Biochemist: The target is a protein named Toxin: MIFEYDPAQSAANLEKHGIDFEAAQALWADELALEIPARTTDEPRFLVIGKIGDRHWAAVITYRGAAVRIISVRRARDQEIAYYESL

The starting binder is a nanobody, numbered sequentially: DVQLVESGGGLVHPGGSLRLSCAASGRTSSIKTMGWFRQAPGKDREFVAAILFSLGITYYADSVQGRFTISRDNDKNSVYLQMNSLKPEDTAVYYCAASRVKRVYPLESLVDYWGRGTQVTVSS

Structural biologist: All the structures and binding outcomes here are computed predictions, not measurements.

Biochemist: The first step is V104I, in the binder's CDR3. The valine pairs backbones with target E35 and rests against I36, P37 and F46. What's the predicted effect on binding?

Structural biologist: Positive, so it becomes the working design. Isoleucine keeps those contacts and also packs against E35. Its extra carbon probably fills the space better while preserving the β-branching that suits strand pairing.

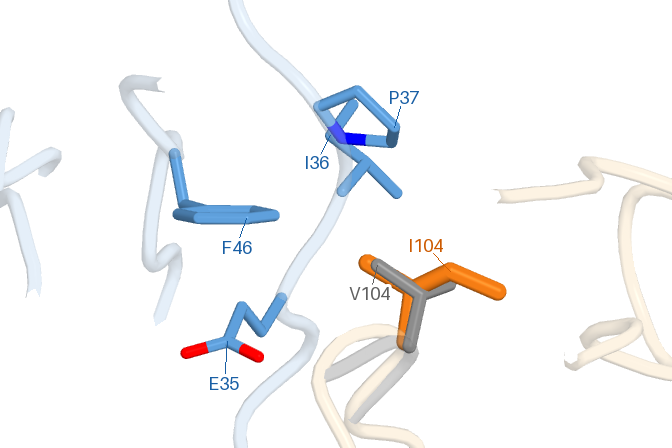
V104I beside target E35, I36, P37 and F46, with the old side chain gray, the new orange and the target blue. Throughout, dashed lines are the polar contacts of just the one model drawn; the discussion ignores those that don't recur across predictions.

Biochemist: R103F replaces a CDR3 arginine lying against target E35. Is the variant predicted to bind more strongly or weakly?

Structural biologist: Far more weakly. The phenylalanine finds no stable partner and the binder shifts, losing contacts with target L34, Y84 and L87. Removing a positive charge beside glutamate may contribute.

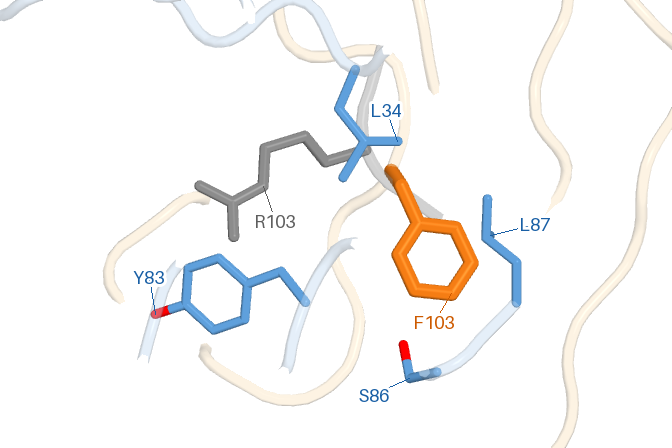
R103F, with the old binder laid onto the new pose, and target L34, Y83, S86 and L87.

Biochemist: Now K102Y with R103F. Besides the arginine, this replaces a CDR3 lysine that touches target L32 and L34, pairs backbones with E35, and hydrogen-bonds to the L32 and Y84 backbones. Help or hurt?

Structural biologist: It hurts predicted binding badly, leaving no reliable placement on the target. Tyrosine probably cannot reproduce lysine's hydrogen bonds, but R103F is already costly alone.

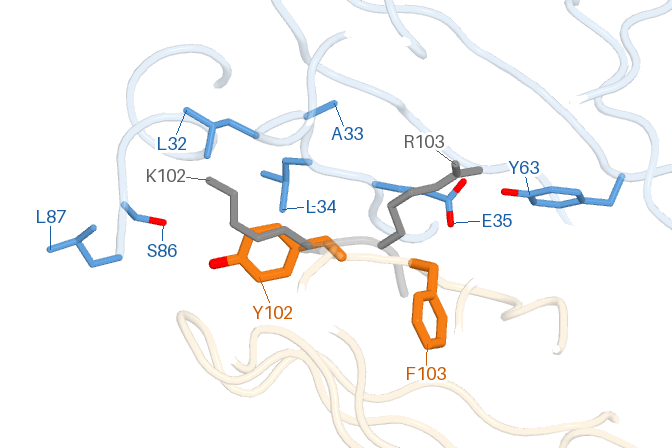
K102Y and R103F laid onto the earlier pose, near target L32, A33, L34 and E35.

Biochemist: L52Y changes a CDR2 leucine that sits against target L34. Where does it land relative to the working design?

Structural biologist: Far below it in the predictions, with no dependable binding arrangement. A long, rigid ring may not fit where leucine does.

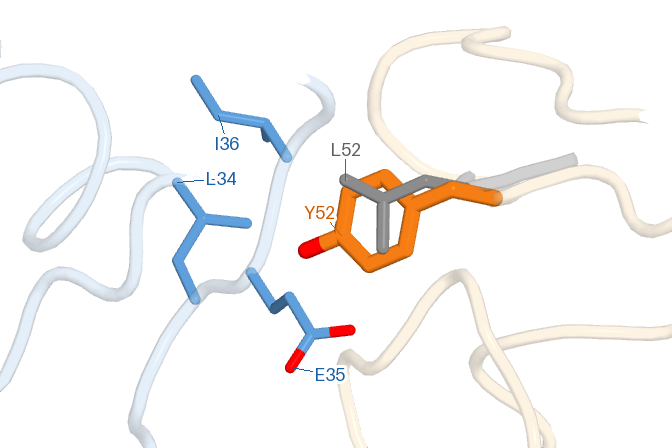
L52Y near target L34, E35 and I36.

Biochemist: Next is F53W with R103F. CDR2's F53 has no lasting target contact, while R103 meets target E35. What's the modelled effect?

Structural biologist: Strongly negative, and the complex is uncertain. With R103F present, tryptophan's own effect is unclear.

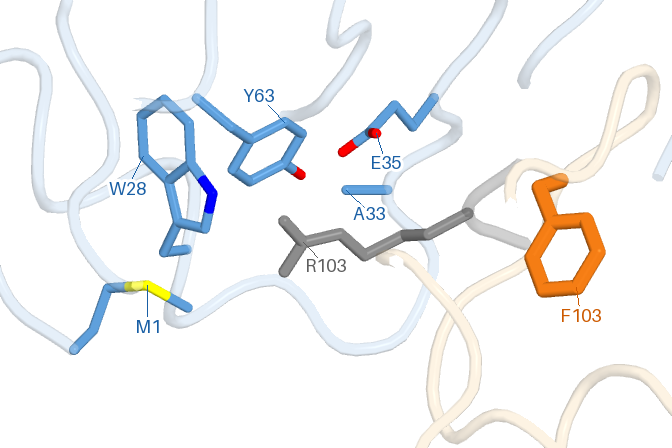
R103F, from the pair with F53W, near target W28, A33 and E35.

Biochemist: L55R and T58I both alter CDR2. The leucine touches target L34 and Y83; the threonine only grazes P37. Stronger or weaker?

Structural biologist: Much weaker by prediction, without a convincing placement. Putting a charge against that hydrophobic patch is a plausible cause, though neither edit is tested alone.

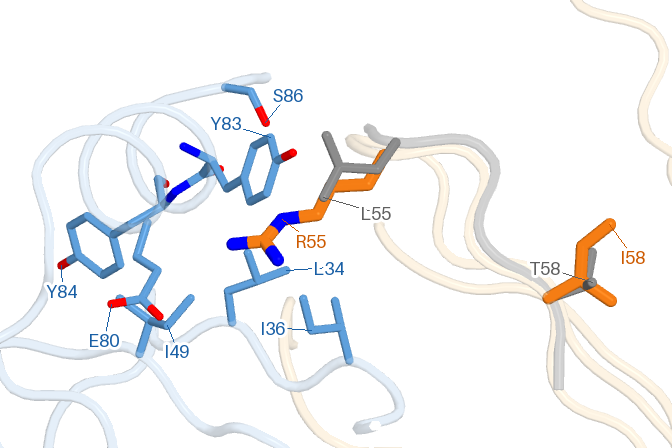
L55R and T58I laid onto the earlier pose, with target L34, I36, Y83 and Y84.

Biochemist: Then T58V with V101H. T58 brushes target P37, and CDR3's V101 brushes E31. Do they help or hurt?

Structural biologist: Neither: predicted binding is about the same, and we keep the working design. Both new residues stay peripheral, which may explain the tolerance, although binder L52 loses contact with target L34.

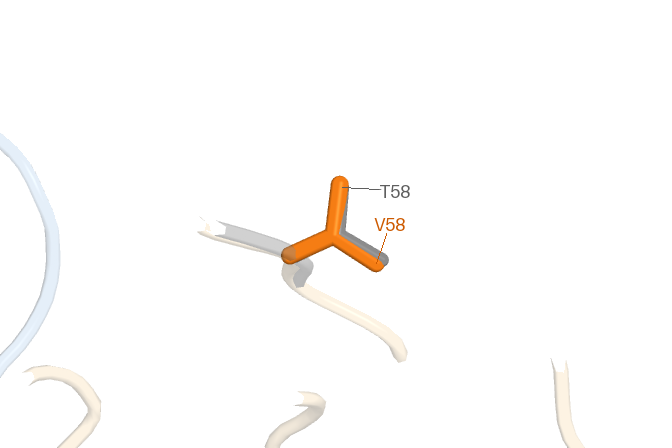
T58V, with no target residue close enough to draw.

Biochemist: K102N comes with Y105T. The lysine bonds to the target's L32 and Y84 backbones. CDR3's Y105 lies against target F46 and Y63, and its backbone bonds to E35. Where does this pair land?

Structural biologist: Far lower, as modelled. N102 keeps the backbone pairing and touches target L34 and L87, but loses both of those lysine bonds. T105 hydrogen-bonds to Y63 but leaves F46. Binder P106 moves against both rings, while CDR2 loses contacts with L34, Y83 and L87. The shorter side chains apparently hold the interface less well.

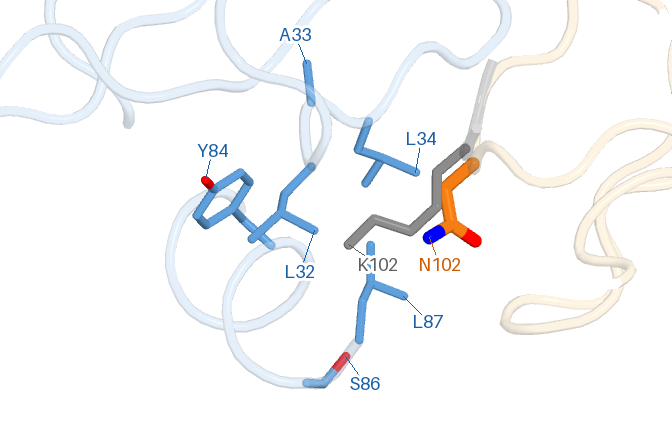
K102N, from the pair with Y105T, near target L32, L34, Y84 and L87.

Biochemist: What about S54R with Y105K? CDR2's serine touches target L87, and the tyrosine covers F46 and Y63. What's the expected effect?

Structural biologist: Strongly negative. R54 adds a hydrogen bond to the target's L87 backbone, but K105 loses F46, and binder L52 loses L34. The lost packing may outweigh the new bond.

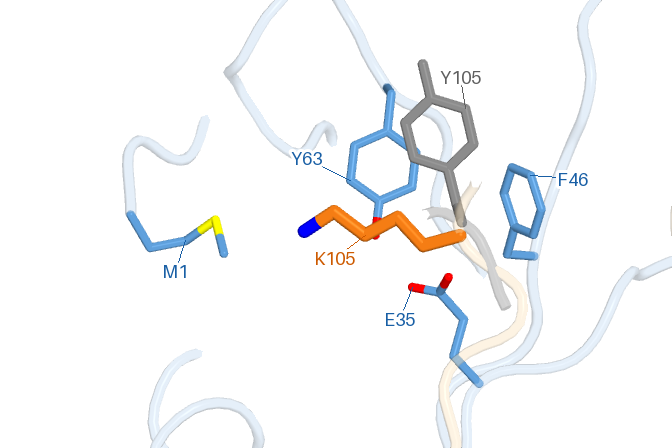
Y105K, from the pair with S54R, near target E35, F46 and Y63.

Biochemist: Y59S shrinks a CDR2 tyrosine resting on target P37 and F46. Stronger or weaker?

Structural biologist: Much weaker, according to the prediction. Serine makes no lasting contact. It keeps a hydroxyl, so the ring's reach and flat surface seem to be what matter.

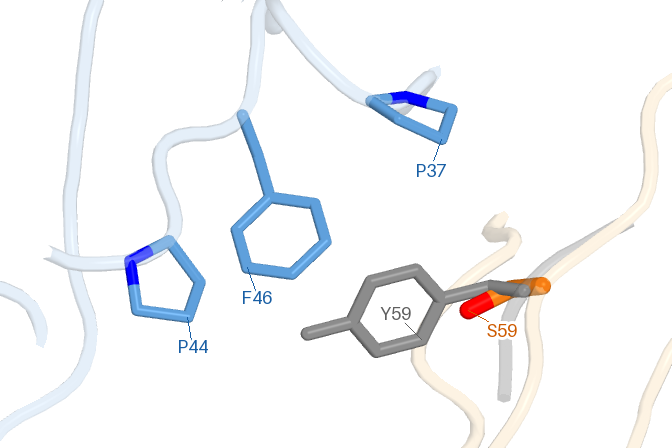
Y59S near target P37, P44 and F46.

Biochemist: Y105L puts leucine in place of the ring against target F46 and Y63. Does that help or hurt?

Structural biologist: It hurts modelled binding greatly. Leucine holds no consistent target contact, suggesting that hydrophobicity alone cannot replace an aromatic ring here.

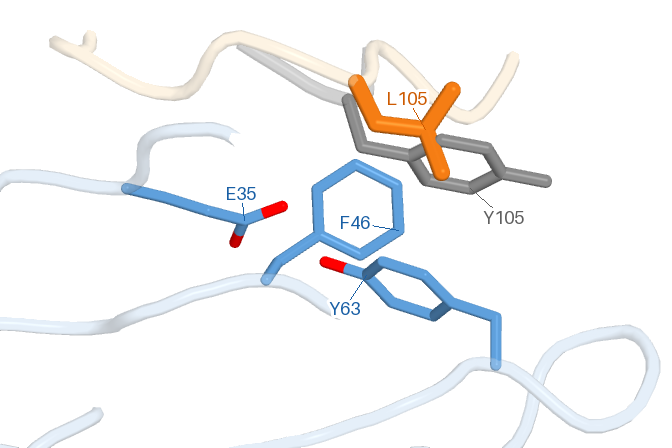
Y105L near target E35, F46 and Y63.

Biochemist: And Y105Q, a polar replacement for that same ring on target F46 and Y63? Where does it land?

Structural biologist: Below the working design in predicted binding, though less severely. Glutamine also fails to stay in contact, again pointing to the ring. The contacts don't explain the smaller penalty.

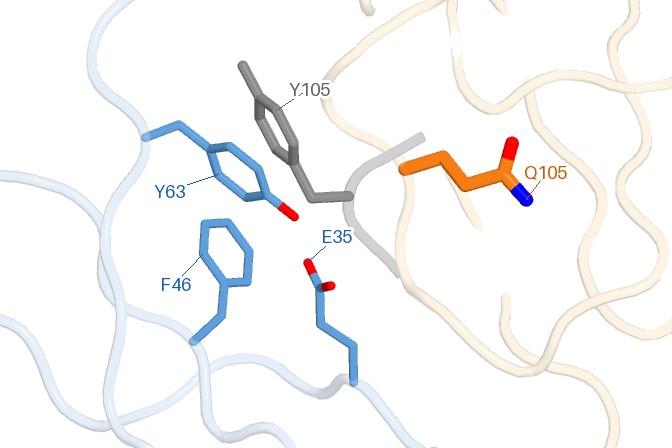
Y105Q near target E35, F46 and Y63.

Biochemist: L52M with R103D changes the residues touching target L34 and E35, respectively. What's the predicted effect?

Structural biologist: Strongly negative, with no trustworthy arrangement. Aspartate could repel target E35, but methionine's share of the loss is unknown.

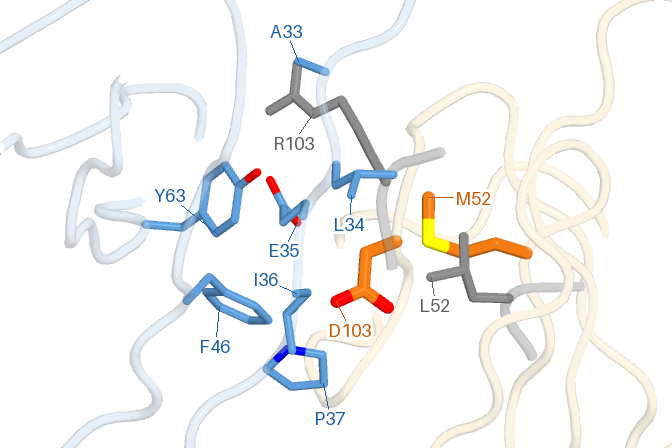
R103D and L52M near target A33, L34, E35 and I36.

Biochemist: Now R103F with L110N. R103 rests on target E35, while CDR3's L110 has no persistent target contact in the working design. Stronger or weaker?

Structural biologist: Far stronger by prediction, and both edits join V104I in the working design. F103 now packs against target W28, A33 and E35, while N110 stays off the target. Since R103F alone fares poorly, asparagine may let the loop seat the ring. The contacts don't show how, and L110N is never tested alone.

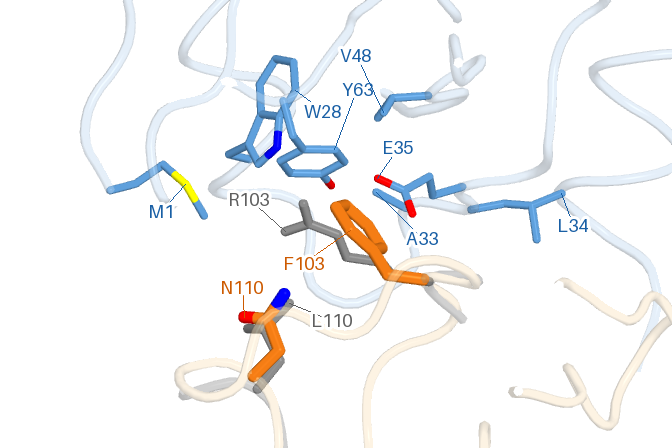
R103F and L110N, with target W28, A33, E35 and Y63.

Biochemist: L107T replaces a CDR3 leucine that leans on target Y63. Help or hurt?

Structural biologist: It hurts predicted binding sharply, and the placement becomes unreliable. Threonine is shorter and more polar, so it probably covers that ring poorly.

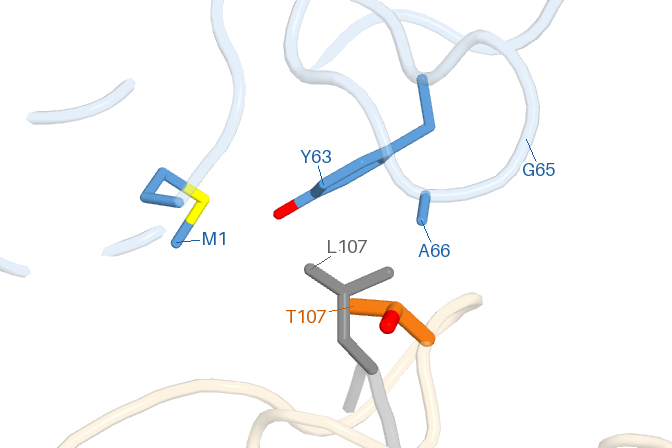
L107T near target M1, Y63, G65 and A66.

Biochemist: K102F comes with F103R. The lysine bonds to the target's L32 and Y84 backbones and touches L32, A33 and L34; the phenylalanine meets W28, A33 and E35. Where does this land?

Structural biologist: Far below the working design, as computed. F102 touches target L32, L34 and L87 and keeps the backbone pairing, but cannot make lysine's side-chain bonds. R103 retains only E35. In CDR2, L55 gains target L87, while L52 and S54 lose their contacts. Either edit could account for the drop.

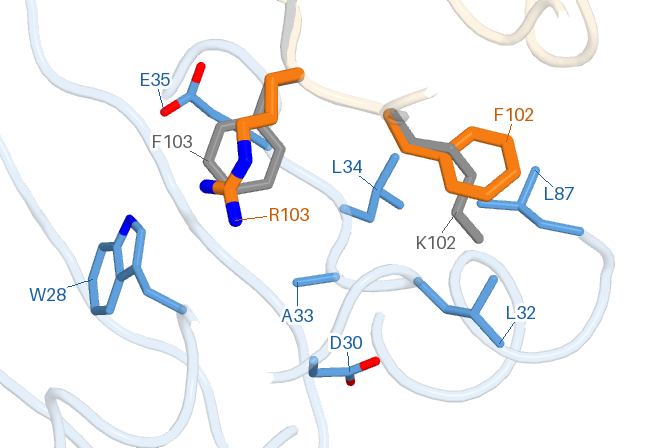
K102F and F103R near target W28, L32, L34, E35 and L87.

Biochemist: I104W enlarges the residue that bonds through its backbone to target E35 and packs against E35, I36, P37 and F46. What's the predicted effect?

Structural biologist: Strongly negative, with no credible placement. Tryptophan is probably too bulky for a site that welcomes one extra carbon.

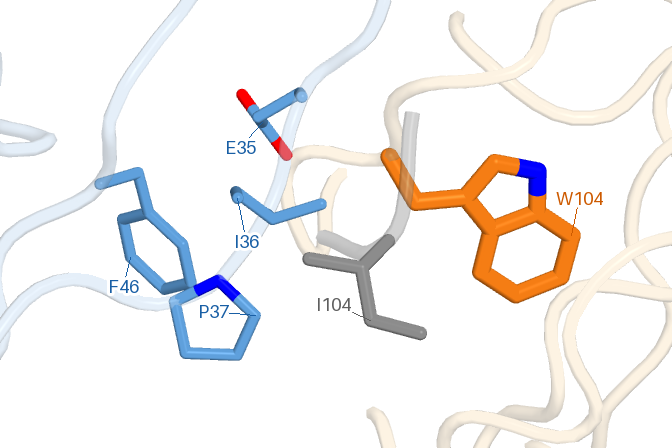
I104W laid onto the earlier pose, near target E35, I36, P37 and F46.

Biochemist: Which design comes out best overall?

Structural biologist: The one carrying V104I, R103F and L110N. It is predicted to bind far better than the start, with a confidently modelled interface: DVQLVESGGGLVHPGGSLRLSCAASGRTSSIKTMGWFRQAPGKDREFVAAILFSLGITYYADSVQGRFTISRDNDKNSVYLQMNSLKPEDTAVYYCAASRVKFIYPLESNVDYWGRGTQVTVSS

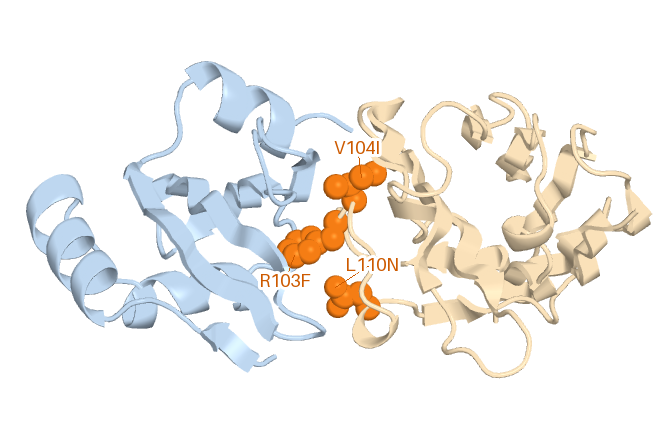
The final complex, with the target pale blue, the binder pale orange and the changed side chains as orange spheres.

Biochemist: So what does this target want from a binder?

Structural biologist: The predictions favor a CDR3 that pairs backbones with the target's strand at E35, through binder positions 102 and 104, surrounded by well-fitted hydrophobic side chains. They favor isoleucine at 104, tyrosines at 59 and 105 against target P37, F46 and Y63, and leucine at 107 against Y63. Phenylalanine at 103 suits target W28 and A33, but is favored only alongside N110.

Binder L52, L55 and I57 cover the target's L34, Y83, I36 and P37, and S54 meets L87. Lysine at 102 seems worth keeping for its bonds to the target backbone, though it is only ever replaced in paired edits.

The predictions disfavor bulky rings at 52 or 104, losing the rings at 59 or 105, and a small polar residue at 107. Less certainly, they argue against a positive charge at 55 or a negative one at 103.